The target was a TIGR01244 family phosphatase from Aurantiacibacter, possibly a single domain of it.

Target sequence: MEPTKLSETLSVAGQVTAEEVEQLAEAGFKSIICNRPDDEEPGQPDFADIAAAAQAQGMEVRHIPVDAMHPVEMQKDEFARALAEMPAPVLAYCRTGNRCTMLHHAVSG

Starting nanobody, numbered sequentially along the chain: QVKLEESGGGSVQAGGSLRLSCAASGHTSGIIGVGWFRQVPGKEREGVARIYIRRGSTWYADSVRDRFTISQDNAKNTVYLQMNSLKLEDTAIYYCTLLGFDGPLDIIVPLVWGQGTQVTVSS

This is the structural model for those sequences.
Amino acid sequence: MEPTKLSETLSVAGQVTAEEVEQLAEAGFKSIICNRPDDEEPGQPDFADIAAAAQAQGMEVRHIPVDAMHPVEMQKDEFARALAEMPAPVLAYCRTGNRCTMLHHAVSG
Amino acid sequence: QVKLEESGGGSVQAGGSLRLSCAASGHTSGIIGVGWFRQVPGKEREGVARIYIRRGSTWYADSVRDRFTISQDNAKNTVYLQMNSLKLEDTAIYYCTLLGFDGPLDIIVPLVWGQGTQVTVSS
Repeated sequence: MEPTKLSETLSVAGQVTAEEVEQLAEAGFKSIICNRPDDEEPGQPDFADIAAAAQAQGMEVRHIPVDAMHPVEMQKDEFARALAEMPAPVLAYCRTGNRCTMLHHAVSG
Repeated sequence: QVKLEESGGGSVQAGGSLRLSCAASGHTSGIIGVGWFRQVPGKEREGVARIYIRRGSTWYADSVRDRFTISQDNAKNTVYLQMNSLKLEDTAIYYCTLLGFDGPLDIIVPLVWGQGTQVTVSS
């Protein structure tokens, strides 16, 4: 997976795998935020599995899903709080990275 | 063309129960879930519950947790919202919706809305 850097502290990506979490740790990421609810598509890793992989690497991890019940405007304050509290640099992911990018724009504007 | 038919609304005393039904007919390809929203006049619609069809994963708003249950009958293309221990603040128009991806935005959105059914809870 190829993270896209949006700020000095935040990069975004599409869905990550547990194996890729190890690569993110090696690249220096200290935190992961998942903006994707579980069970969207077949073959999607569950958040719990990504969280376990992150914790095994000493990374902090949070689940702040965005979907029809939790639109960007509802989730943006929690996302901003997470970015302020979690060790940087942070990798946020969803299905393609676009929800994470929308959250970044909502908290930056 | 997809159509949604909601039923089961009505009036009930506080502490009572109602069961809402949402039956879909037509082509449902691309639908990943069913949601219920409610709206009190003068306020924004709020999410109440949703179920993703593939594994049956559910979510509930804090205000209805442990009182409402969403379930599906895939043979009938129908989703139910069992509402127990109803409170005055549950009075609203309840809308079911089919959820799917908005391809350009890559977010899950309501793609089809029902007409809404009134639920009125009285003391």

All the structures and binding effects here were computed, and none has been checked by experiment.

## I107G

We began in the nanobody's CDR3, where I107 rested against the target's helical residue R99. Swapping it for glycine was predicted to impair binding. The variant had no reliable pose, but glycine probably cost both a nonpolar contact and some loop rigidity.

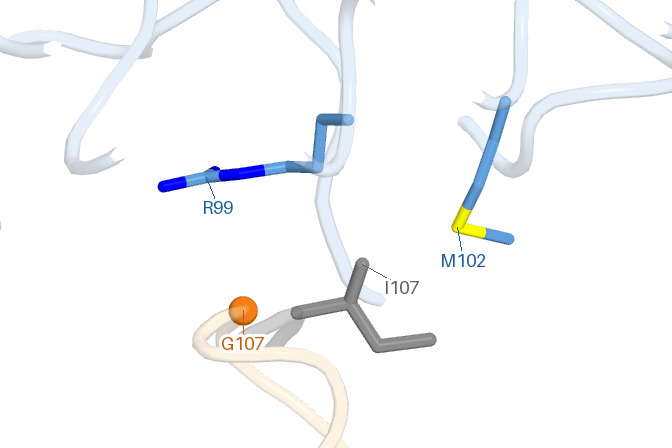
The I107G swap near target R99 and M102, with the old side chain gray, the new one orange and target residues blue. In every panel, a dashed line is a polar contact in that particular model; only those that persist from model to model count as bonds in the text.

## W59G

In CDR2, W59 packed against target M69 and H70 and hydrogen-bonded to H70. With glycine there, predicted binding was essentially unchanged, and we kept the parent. G59 only grazed M69, and other contacts with target D39 and D67 slipped. Apparently the tryptophan contributed less than its contacts suggested.

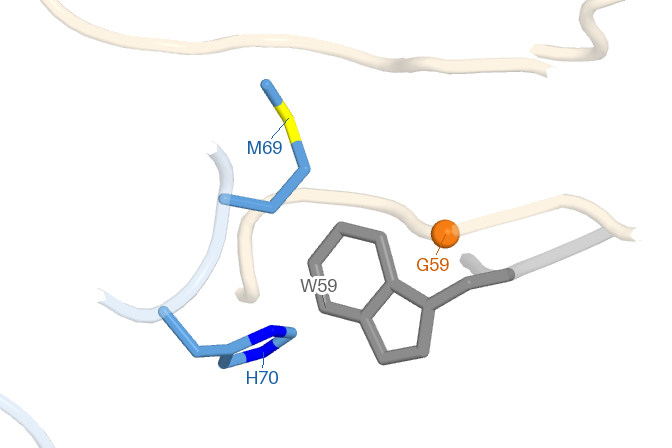
W59G beside target M69 and H70.

## R55E

Nearby, binder R55 lay against target D39, hydrogen-bonded to it through the backbone, and formed salt bridges with D39 and D46. Glutamate here was predicted to impair binding severely. No dependable pose emerged, but the likely trouble was an acid facing acids.

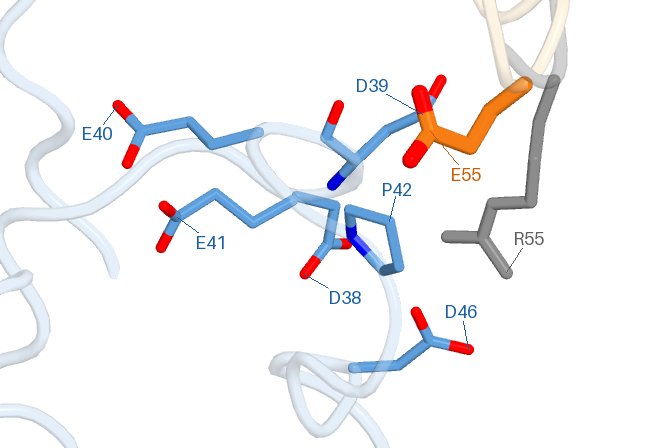
R55E laid onto the parent's pose, with target D38 through P42 and D46.

## R55D

What about the shorter aspartate in place of that arginine, which bridged target D39 and D46? The prediction was impaired binding, though less severely than with glutamate. The pose was again uncertain, and charge repulsion again the plausible cause.

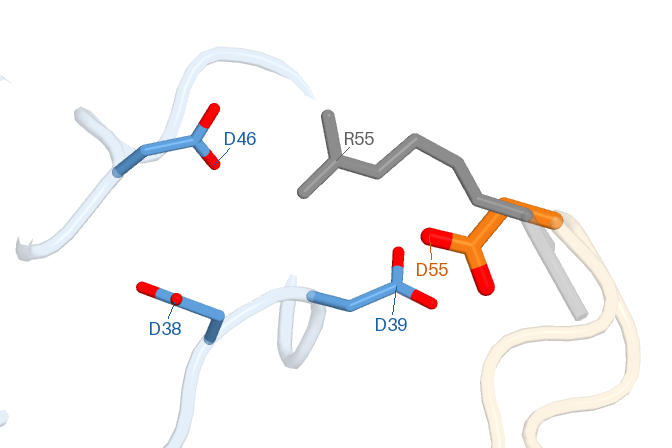
R55D laid onto the parent's pose, with target D38, D39 and D46.

## R55K

Lysine was next to replace R55 opposite the two target aspartates. It was predicted to leave binding about the same, so arginine stayed. K55 lost the salt bridge with D39 but retained the packing, the backbone hydrogen bond and the bridge with D46. Positive charge seemed to matter more than which residue supplied it.

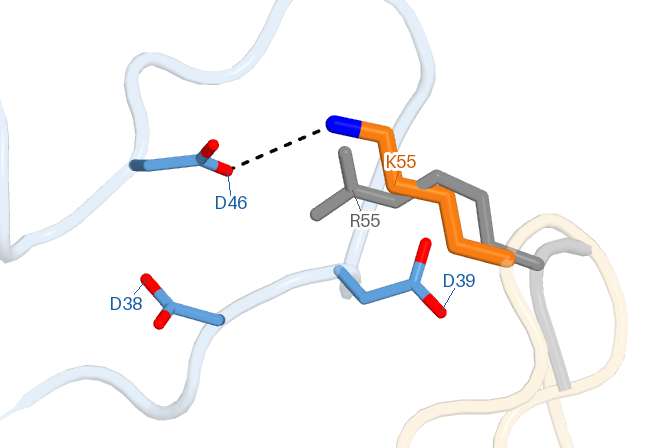
R55K with target D38, D39 and D46.

## I108F

Back in CDR3, I108 packed against target E40 and D67 and shared a backbone hydrogen bond with A68. A swap to phenylalanine was predicted to impair binding. Without a trustworthy pose, we could only suspect that the rigid ring fitted poorly.

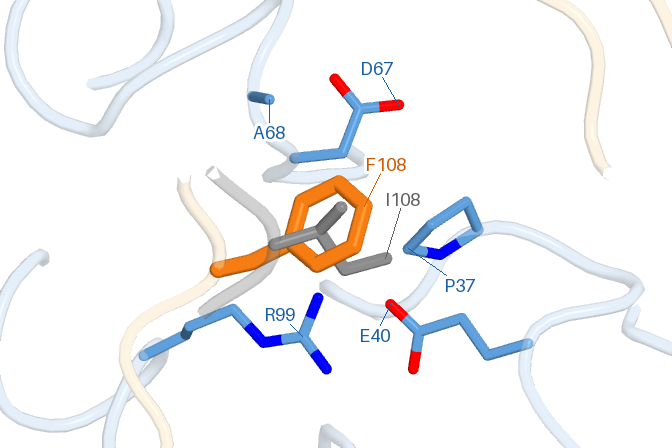
I108F among target P37, E40, D67, A68 and R99.

## D106G

Binder D106 packed against target R95 and T96, with a salt bridge to R95, hydrogen bonds to T96 and a backbone hydrogen bond to R99. For the glycine variant, the predicted impairment of binding was large. Its placement was unresolved, but losing the carboxylate presumably dismantled much of this polar network.

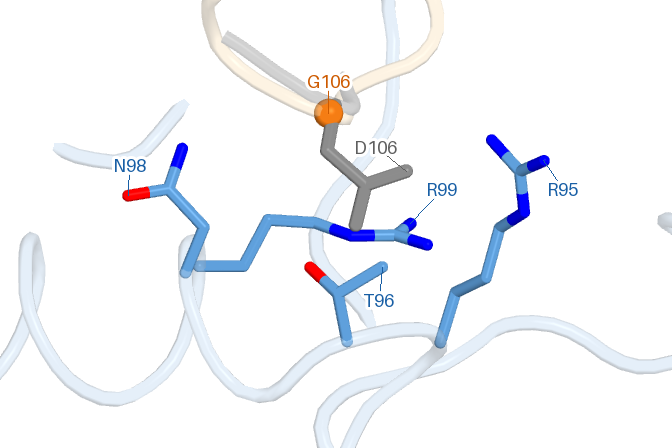
D106G with target R95, T96, N98 and R99.

## S57K

The small S57 in CDR2 touched target D39 and hydrogen-bonded to it. Lysine in its place was predicted to impair binding, and gave no convincing pose. An opposite charge was evidently not enough; perhaps the site needed a short hydrogen-bonding side chain.

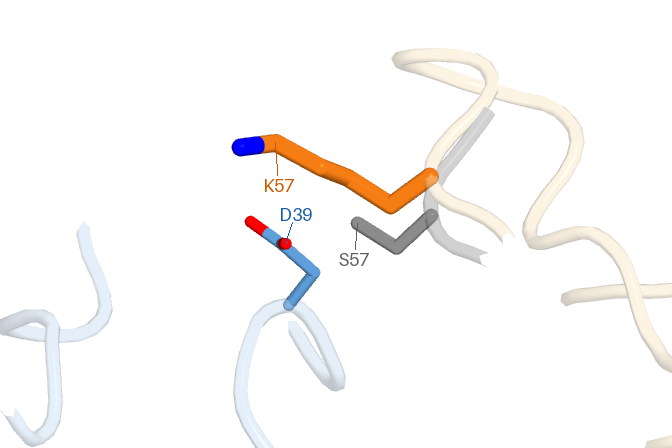
S57K beside target D39.

## R54Y

R54, also in CDR2, formed a salt bridge with target D39, hydrogen-bonded to the E41 backbone and touched P42. The swap to tyrosine was predicted to improve binding, and this variant became the parent. Y54 packed against E41 and P42, while binder R55 lost its backbone hydrogen bond to D39. A ring against proline may have been worth more than another charge near D39.

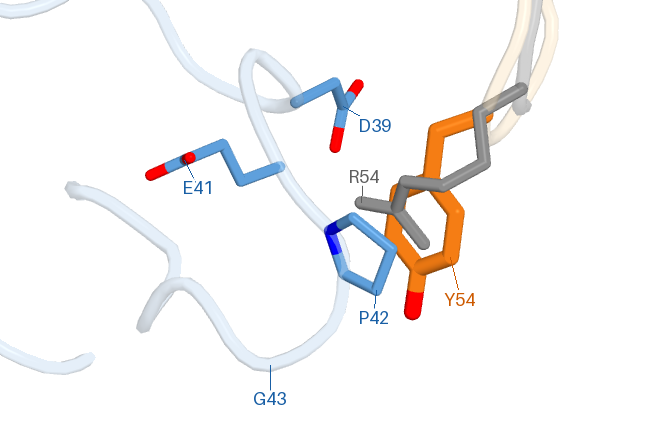
R54Y with target D39, E41, P42 and G43.

## W59G with Y54 present

On the new parent, glycine again replaced W59, which still contacted target M69 and H70. This time the swap was predicted to improve binding, and it was carried forward.

G59 hardly reached M69, but the surroundings shifted. Binder F37, Y52 and Y54 gained packing on target A68, E40 and D39, respectively. Binder Y52 lost its contacts with P37 and D67, and I32 its contact with E40. Removing the bulk perhaps let the nanobody settle differently, a benefit seen only with Y54 present.

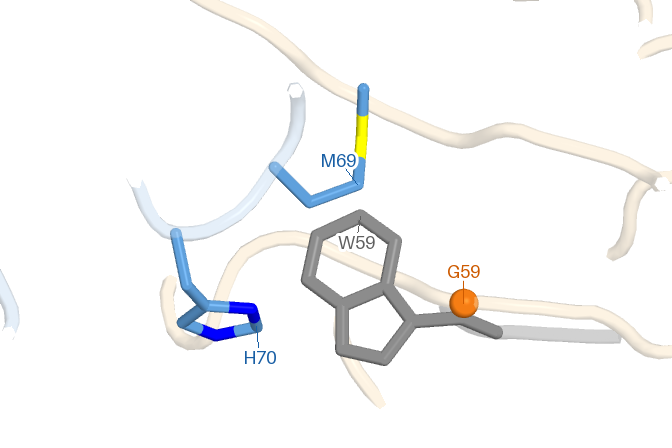
W59G in the Y54 background, beside target M69 and H70.

## L99H

In CDR3, L99 leaned on target A68. Histidine there made little difference to predicted binding and was not kept. H99 just brushed A68 and M69; binder F37 lost its packing on M69, while I107 regained target R99. These small changes may have canceled out.

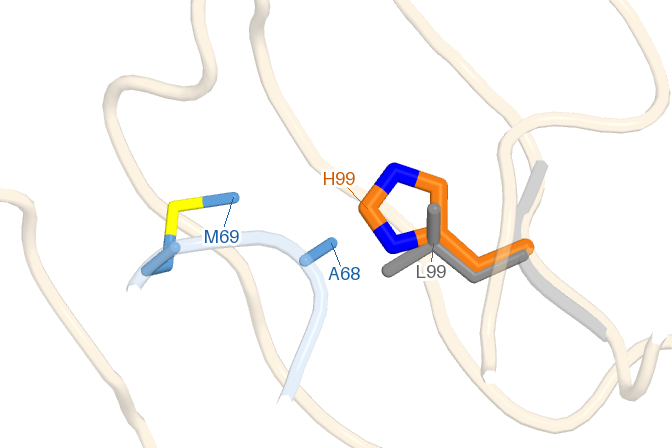
L99H near target A68 and M69.

## F101R

The CDR3 residue F101 packed against a mixed patch of target charges: E40, E41 and R95. With arginine instead, predicted binding held roughly steady, and the parent stood. R101 touched R95 and formed salt bridges with both glutamates, and binder I107 regained target R99. But R101 also sat close to target R36, R95 and R99, so repulsion probably offset the attraction.

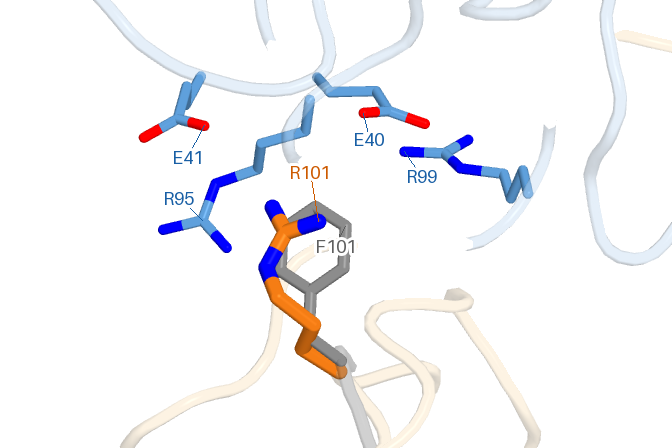
F101R among target E40, E41, R95 and R99.

## I108E

In the current parent, CDR3's I108 packed only against target E40. Glutamate here was predicted to improve binding substantially, and the variant became the parent.

E108 packed against target D67 and A68 and hydrogen-bonded to the A68 backbone. Binder Y52, S57 and I107 recovered contacts with P37, D39 and R99, respectively, while binder F37 lost A68. A flexible polar side chain may have fitted where phenylalanine had not. Yet E108 lay near the like charges of E40 and D67, so the contacts did not fully explain the gain.

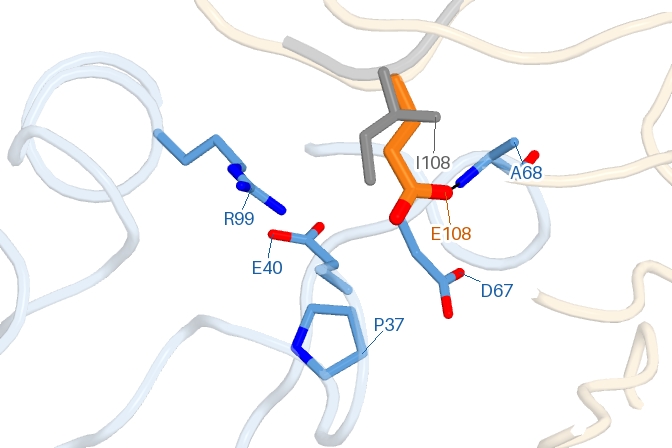
I108E among target P37, E40, D67, A68 and R99.

## F101D

We returned to F101, still against target E40, E41 and R95, and swapped in aspartate. Binding was predicted to be sharply impaired. D101 formed a salt bridge with R95, as did binder D106 with R99, but the ring's packing vanished. Binder R55 also lost its bridge to D46, and I107 its contact with R99. Since arginine had been tolerated, a short acid probably offered too little surface and an unfavorable charge near the glutamates.

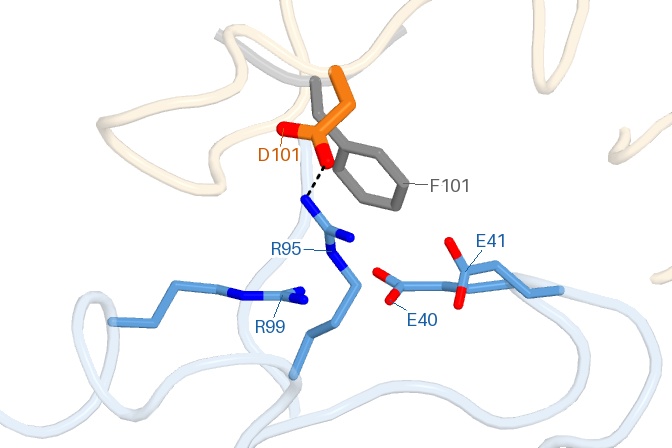
F101D among target E40, E41, R95 and R99.

## R50Y

In CDR2, R50 formed a salt bridge with target D67 and packed against M69. Tyrosine was predicted neither to improve nor to impair binding appreciably, so R50 remained. Y50 touched both residues and hydrogen-bonded to D67, and binder E108 no longer sat close to D67's charge. A neutral hydrogen bond apparently served about as well here.

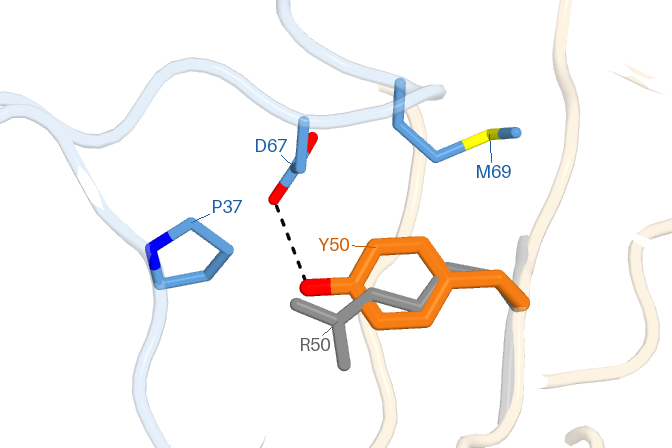
R50Y with target P37, D67 and M69.

## Y54F

Binder Y54 lay against target D39, E41 and P42. Removing its hydroxyl with a swap to phenylalanine left predicted binding much as before, and tyrosine was retained. F54 kept the same packing, although binder Y60 lost a backbone hydrogen bond to target H70. The ring seemed to be what counted.

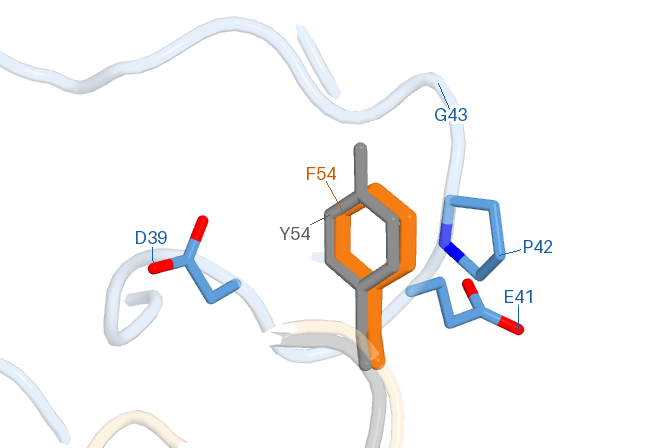
Y54F with target D39, E41, P42 and G43.

## The design and its target

The best design carried R54Y+W59G+I108E. It had a confidently modeled interface and was predicted to improve binding greatly over the starting nanobody.

Final sequence: QVKLEESGGGSVQAGGSLRLSCAASGHTSGIIGVGWFRQVPGKEREGVARIYIYRGSTGYADSVRDRFTISQDNAKNTVYLQMNSLKLEDTAIYYCTLLGFDGPLDIEVPLVWGQGTQVTVSS

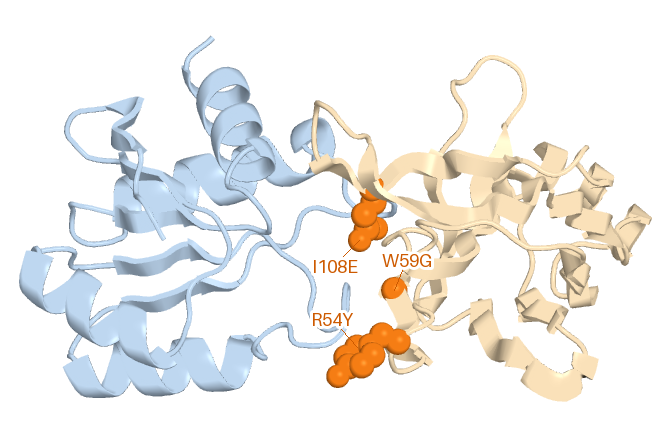
The final complex, with the target pale blue, the binder pale orange and the side chains that differ from the start as orange spheres.

So what did this target want? Along its acidic loop, the predictions favored a positive residue at binder position 55, facing D39 and D46, an aromatic ring at 54 against P42, and the small serine at 57. Near target M69, they favored glycine at 59 once Y54 was present, and accepted arginine or tyrosine at 50.

In CDR3, they favored aspartate at 106 for target R95 and T96, isoleucine at 107 against target R99, and glutamate at 108 reaching the A68 backbone. Position 101 did best with a large side chain, either phenylalanine or arginine.

The predictions argued against acids at 55, aspartate at 101, lysine at 57, phenylalanine at 108, and glycine at 106 or 107. They rewarded local fit as well as charge, so simply adding a possible salt bridge was a poor guide.